# Design review: a helical minibinder against a TusA family sulfurtransferase

A lone cysteine, set in a loop between an arginine and a proline, marks the binding site on this target, a sulfurtransferase TusA family protein from Pseudomonadaceae. All structures and binding effects described here are predictions, and none has been measured.

Target sequence: MNAQDYQADVELDASGLRCPIPLLKTRMELKRLEVGQVLLIISTDTGTKRDFHSFVAATTHKLIKEEDDGSGTYRFWLEVGARS

Starting binder sequence: SRLLRRRAIRRIERIHERLAREAPSPETARRIRRAALVFAVRLTREGLLEAFARPSESDAVIISRAAADSYLRNGGKDEAEAERYADLLAELQ

This is the structural model for those sequences.
Amino acid sequence: MNAQDYQADVELDASGLRCPIPLLKTRMELKRLEVGQVLLIISTDTGTKRDFHSFVAATTHKLIKEEDDGSGTYRFWLEVGARS
Amino acid sequence: SRLLRRRAIRRIERIHERLAREAPSPETARRIRRAALVFAVRLTREGLLEAFARPSESDAVIISRAAADSYLRNGGKDEAEAERYADLLAELQ
């Protein structure tokens, strides 16, 4: 894998947390970031994986990468989008 | 603060009531309303209750719908955890 594909400005480790707590934590972290910055979210909850796509689709943020490592850990790279 | 926590609780109750009115059955509506209390307890346990007052209304609806869906799938586990915080449950009712 490419080292640039793993780069993120902030990492949110939400492993062990059940839906919808990871979504709320993601929202809180995104408020602290600038347009173009990348947030990595780590989750182990299948409910969060399902809801995350719906959440992102309702925003201006971009899901630029998603990874399922097959062991029950999911990773989402979100690029912060313009607010207006 | 107490004001922000009460604001968050009222927001949770309002959104879940709206979701319950859209439910396919009275039994599902009852469970959606119960999910509001369980969600408030979970947020309090995680130190996130006040934070729920801040998101936009659209984000809050998305998050609350996810909470209700989670409860409908896993309510027994969520309910057992909430009972350990009985004082908080009583305060929210």

Each candidate carries substitutions in the best binder so far, called the incumbent, and is judged against it.

## 1. Position 67

The first candidate changes A to F at position 67 in helix 4, where the alanine rests against target P20. Predicted affinity decreases. The phenylalanine meets the same proline and finds no new partner, so in this setting its bulk may be a poor fit. The starting design remains the incumbent.

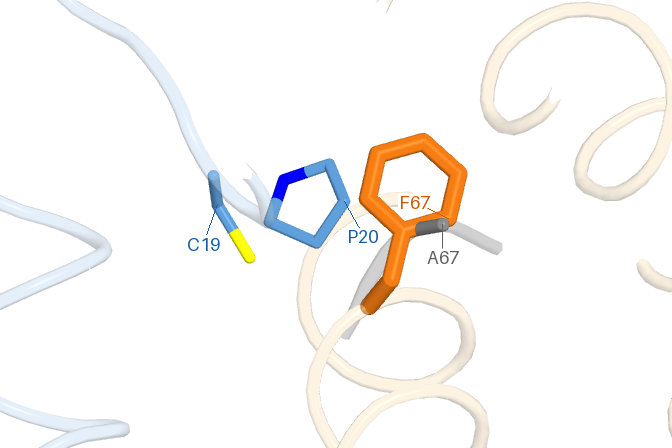
A to F at position 67, with the old side chain in gray, the new one in orange, and target C19 and P20 in blue. In every panel, a dashed line is a polar contact in that particular model; the text counts only contacts that most of the models share.

## 2. Positions 48 and 63

L to R at position 48 comes with I to V at position 63. Binder L48, in helix 3, lies against target I21, L24, K25 and M28, while I63, in helix 4, contacts target P20 and L24. Computed binding goes down sharply, and the pair is dropped. The binder cannot be placed reliably on the target. A charge on this largely nonpolar patch is a plausible cause, though the smaller valine may contribute.

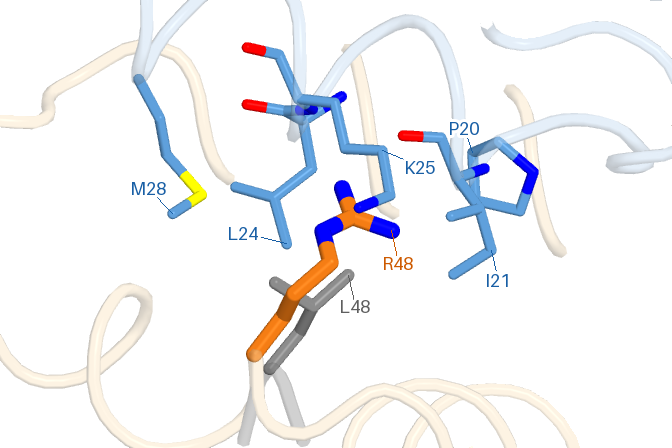
L to R at position 48, overlaid on the incumbent's pose, with target P20, I21, L24, K25 and M28.

## 3. Positions 62 and 70

Helix 4 takes I to L at position 62 and S to Y at position 70. The isoleucine sits against target F55, and the serine only grazes target C19. This candidate is a much poorer predicted binder. The leucine still meets F55 and the tyrosine reaches target R18 and C19, but the binder shifts on the target. The large ring may force that movement, although neither substitution is tested alone.

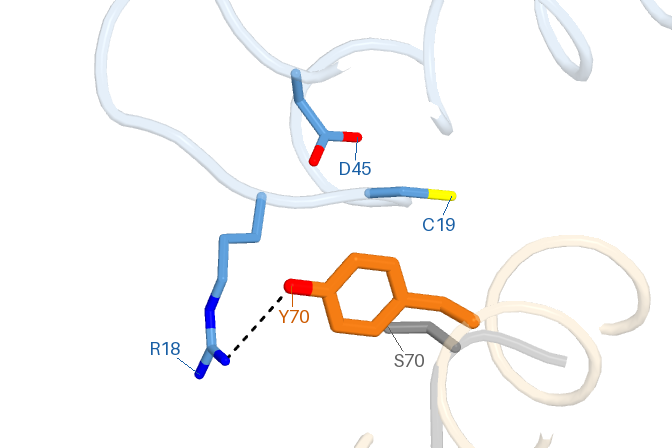
S to Y at position 70, beside target R18, C19 and D45.

## 4. Positions 55 and 68

This candidate combines P to L at position 55 with A to V at position 68. The proline, in a loop, brushes target L24 and R27, and the alanine, in helix 4, has no consistent target contact. The pair is predicted to stabilize the complex and is carried forward.

Binder L55 settles against target L24 as binder F52 leaves it, and binder I63 picks up target L23. The valine still lacks a steady partner. Better nonpolar packing from the loop could explain the gain, but so could an indirect effect of the valine.

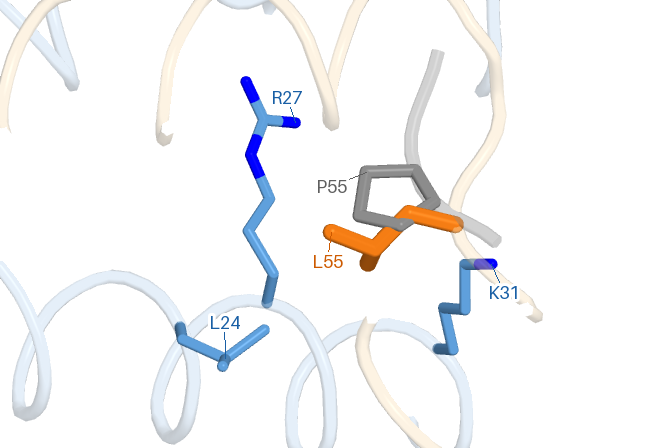
P to L at position 55, with target L24, R27 and K31.

## 5. Position 43

The substitution is L to F at position 43 in helix 2, where the leucine lightly touches target I21 and L24. It is expected to reduce affinity and is not kept. The ring lies against target P20, I21 and L24, and binder E46 gains contact with I21. However, binder R42 loses a hydrogen bond to the target R18 backbone, and binder L48 leaves target M28. The larger side chain seems to win its contacts at its neighbors' expense.

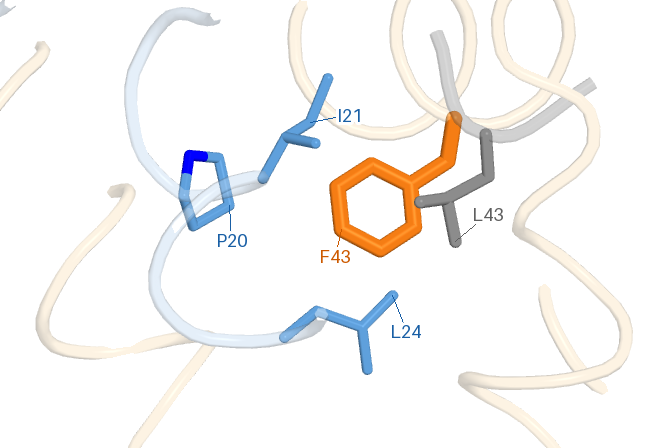
L to F at position 43, with target P20, I21 and L24.

## 6. Position 78

D to W at position 78 replaces a helix 5 aspartate that forms a salt bridge with target R18. Computed binding goes down. The tryptophan lies against the same arginine, but that contact apparently does not make up for removing a negative charge beside it.

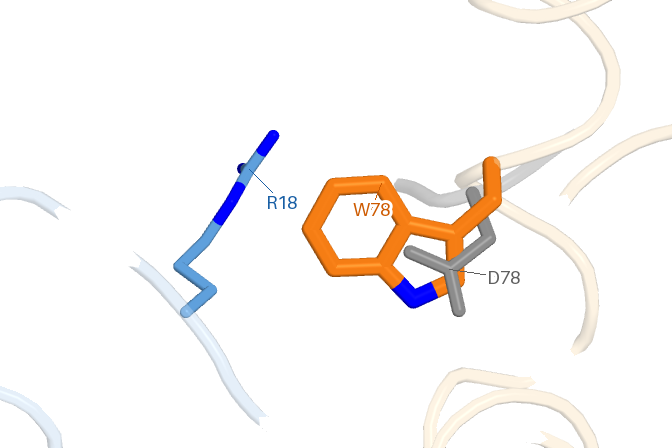
D to W at position 78, next to target R18.

## 7. Position 54

R to W at position 54 alters a helix 3 residue whose backbone hydrogen-bonds to target K31. Predicted affinity is essentially unchanged, so the arginine stays. The tryptophan only skims K31, which suggests that this side chain matters little to the interface.

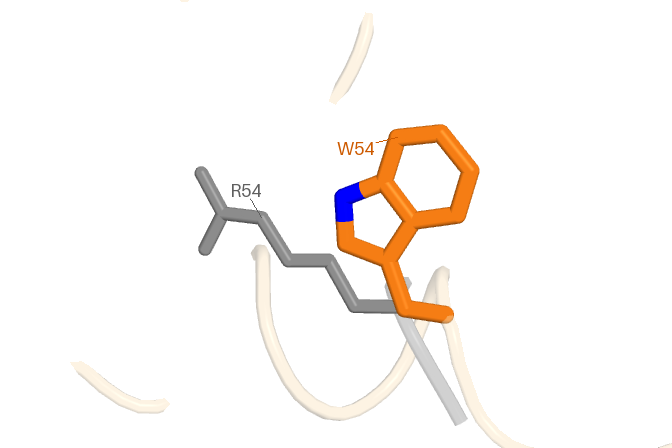
R to W at position 54, with no target residue near enough to be drawn.

## 8. Position 39

F to W at position 39 enlarges a helix 2 ring that rests on target P20. Computed binding holds about level, and the incumbent stands. The tryptophan covers target P20 and I21, and binder A66 gains contact with P20, while binder S70 loses its packing against target C19. These changes may roughly cancel.

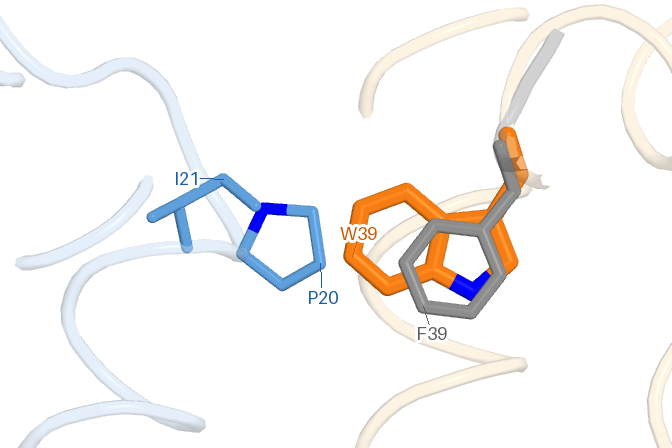
F to W at position 39, with target P20 and I21.

## 9. Positions 64 and 67

S to A at position 64 accompanies A to F at position 67, both in helix 4. The serine has no regular partner on the target, and the alanine contacts target P20. Predicted affinity increases, and this candidate becomes the incumbent.

Binder F67 spans target C19 and P20, and binder L43 closes onto target P20, I21 and L24. The gain survives the loss of binder S70's contact with C19 and of the links from target R18 to binder D78 (a salt bridge) and R42 (a backbone hydrogen bond). The same phenylalanine is unfavorable in candidate 1, so context appears to matter. The helix-favoring alanine, or the substitutions retained at 55 and 68, may help seat the ring.

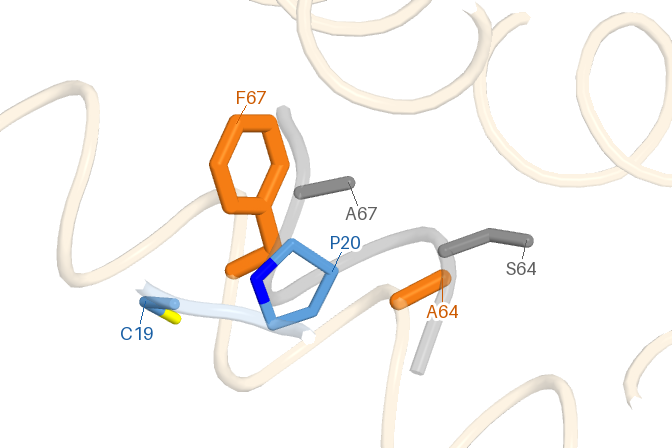
A to F at position 67 and S to A at position 64, with target C19 and P20.

## 10. Positions 55 and 59

L to G at position 55 is paired with D to H at position 59. The loop leucine contacts target L24, and the helix 4 aspartate lies against target R27 in a salt bridge. The pair is predicted to destabilize the complex and is discarded. The glycine merely grazes R27, and the histidine touches it without the salt bridge. Lost packing, lost charge pairing or a looser loop could each be responsible.

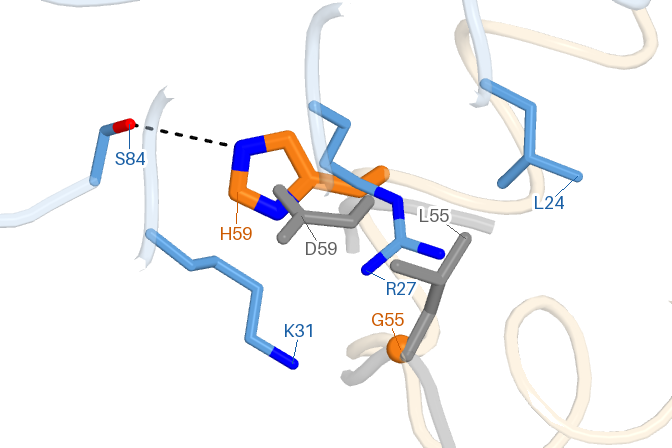
D to H at position 59 and L to G at position 55, with target residues including L24, R27 and K31.

## 11. Position 70

S to H at position 70 replaces a helix 4 serine that only just reaches target C19 and D51. The result is a better predicted binder and takes over as the incumbent. The histidine fits against both residues and hydrogen-bonds to D51. Its ring probably suits this partly polar spot by filling space while offering a donor to the carboxylate.

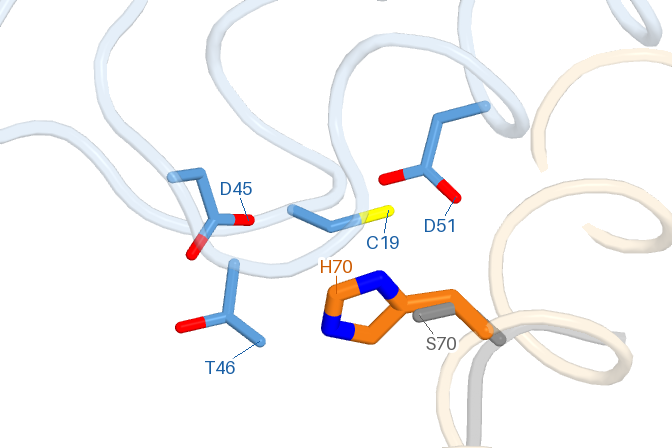
S to H at position 70, with target C19, D45, T46 and D51.

## 12. Position 42

The next candidate changes R to Y at position 42 in helix 2. The arginine lies along target R18, despite their like charges, and hydrogen-bonds to the backbone of target C19. Predicted affinity decreases steeply, so the arginine is retained.

The tyrosine makes only glancing contact with target R18, C19 and I21. Binder L43 loses target P20 and L24 and binder I62 loses target A58, although binder I63 gains P20. The arginine's hydrogen bond likely anchors the binder on the cysteine loop, outweighing any repulsion.

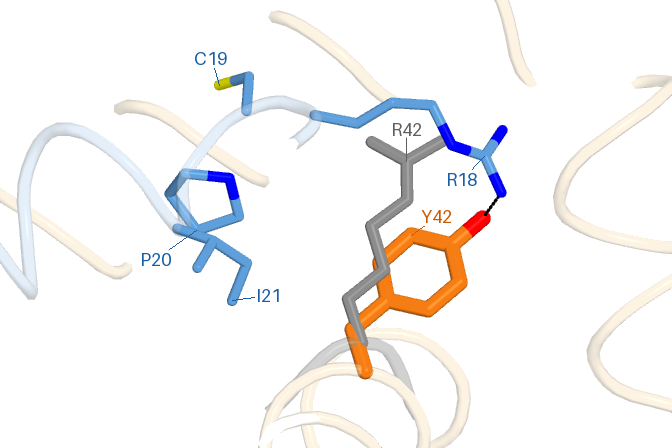
R to Y at position 42, with target R18, C19, P20 and I21.

## 13. Position 62

I to V at position 62 trims a helix 4 side chain that contacts target F55 and A58. Computed binding stays about the same, and the isoleucine remains. The valine reaches both partners, so the extra carbon appears dispensable.

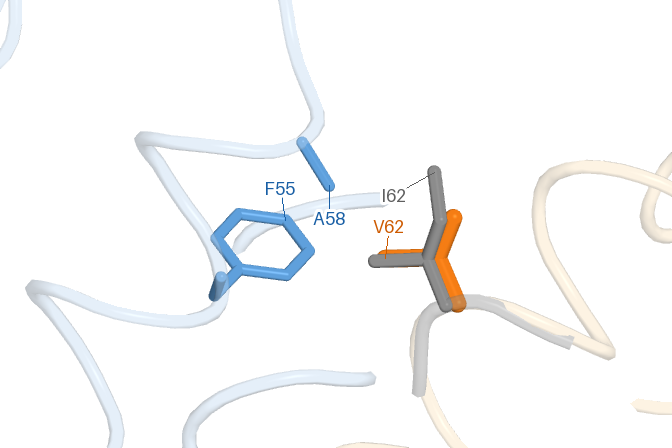
I to V at position 62, with target F55 and A58.

## 14. Positions 42 and 43

R to Y at position 42 now comes with L to W at position 43. The arginine engages target R18 and the C19 backbone, and the leucine covers target P20, I21 and L24. The pair is expected to reduce affinity greatly, and no dependable pose emerges. Candidate 12 suggests that the tyrosine is enough to explain this. The tryptophan offers no rescue, but its own effect is unknown.

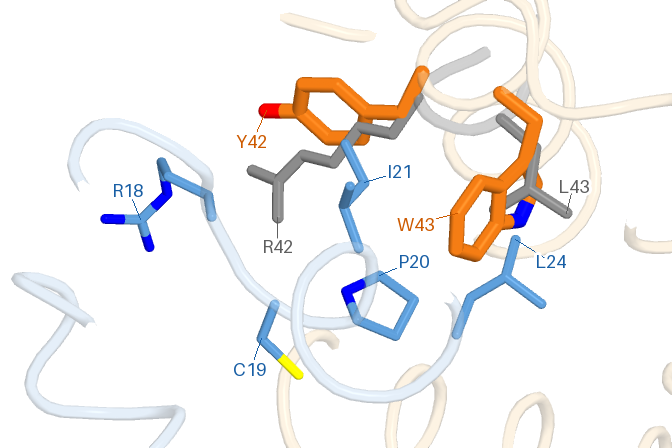
R to Y at position 42 and L to W at position 43, with target R18, C19, P20, I21 and L24.

## 15. Positions 48 and 67

L to V at position 48 joins F to H at position 67. The leucine spans target I21, L24, K25 and M28, and the phenylalanine covers target C19 and P20. This is a far poorer predicted binder and is set aside.

The valine keeps only L24, while the histidine still meets C19 and P20. Binder F52 replaces binder L55 on target L24, and binder H70 loses its packing against target D51. Reduced coverage by the valine is a likely cause, though the more polar ring at 67 may also be costly.

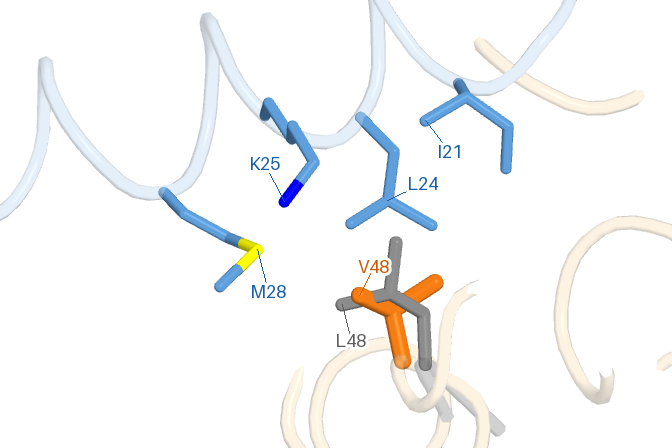
L to V at position 48, with target I21, L24, K25 and M28.

## 16. Position 70

H to I at position 70 replaces the histidine that contacts target C19 and hydrogen-bonds to target D51. Computed binding goes down by a wide margin, and the histidine stays. The isoleucine touches target C19, G47 and D51 without that bond, and binder I63 loses target F55. A nonpolar side chain probably shields the carboxylate from water while giving it no partner in return.

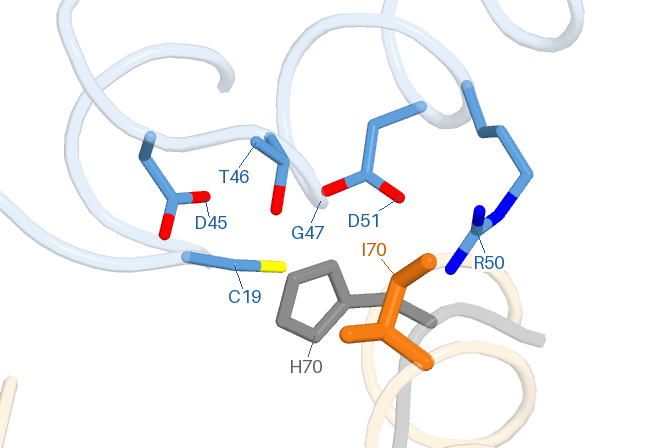
H to I at position 70, with target residues including C19, G47 and D51.

## 17. Positions 55 and 59

L to K at position 55 is combined with D to W at position 59. The leucine rests on target L24, and the aspartate pairs with target R27. The substitutions are predicted to destabilize the complex severely, and neither is kept.

The lysine contacts L24 and R27 but brings its charge close to target K31. The tryptophan spreads over target R27, F55, T59 and H61, with no salt bridge. Adding a positive charge and removing a negative one at this basic patch plausibly outweighs the broader contact, though the two effects cannot be separated.

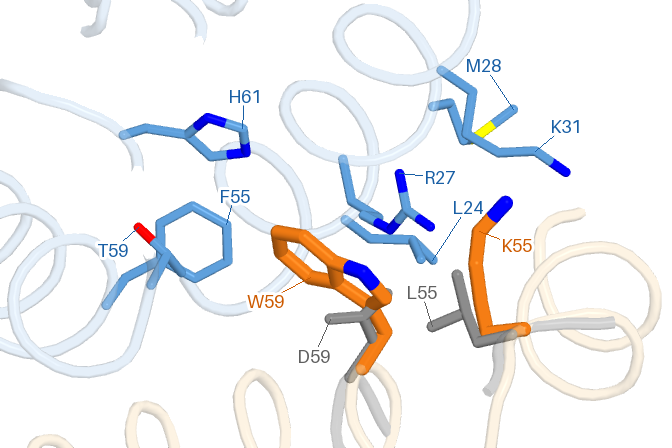
D to W at position 59 and L to K at position 55, with target residues including L24, R27, K31 and F55.

## The best design

Candidate 11 is the best overall, with this sequence: SRLLRRRAIRRIERIHERLAREAPSPETARRIRRAALVFAVRLTREGLLEAFARLSESDAVIIARAFVDHYLRNGGKDEAEAERYADLLAELQ

It carries P to L at position 55, S to A at position 64, A to F at position 67, A to V at position 68 and S to H at position 70. It is a far better predicted binder than the starting design, and its interface is modelled with confidence.

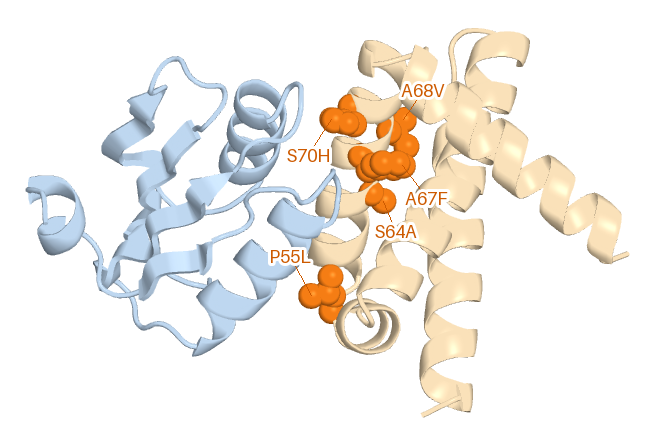
The whole final complex, with the target in pale blue, the binder in pale orange and the side chains that differ from the start as orange spheres.

## What this target wants from a binder

Around target C19, the predictions favor well-placed hydrogen-bond donors: arginine at binder position 42 for the C19 backbone, and histidine at 70 for target D51. Single substitutions support both choices.

Across target P20, I21, L24 and M28, they favor nonpolar side chains of fitting size, with leucines at binder positions 43, 48 and 55 and either phenylalanine or tryptophan at 39. Phenylalanine at 67 is favored only alongside the substitutions at 55, 64 and 68. Isoleucine or valine at 62 serves target F55 and A58. Acidic side chains suit the target's arginines, with binder D59 facing R27, and D78 and E81 near R18, although D78 no longer forms its salt bridge in the final model. The preferences at 48, 55 and 59 rest on paired substitutions and are less certain.

The predictions argue against tyrosine at 42, a bulky ring at 43, isoleucine at 70 and tryptophan at 78. More tentatively, they disfavor a charged or shortened residue at 48 and added positive charge near target R27 and K31. Wider contact is not favored when it costs a hydrogen bond, a complementary charge or a neighbor's fit without improving the packing around it.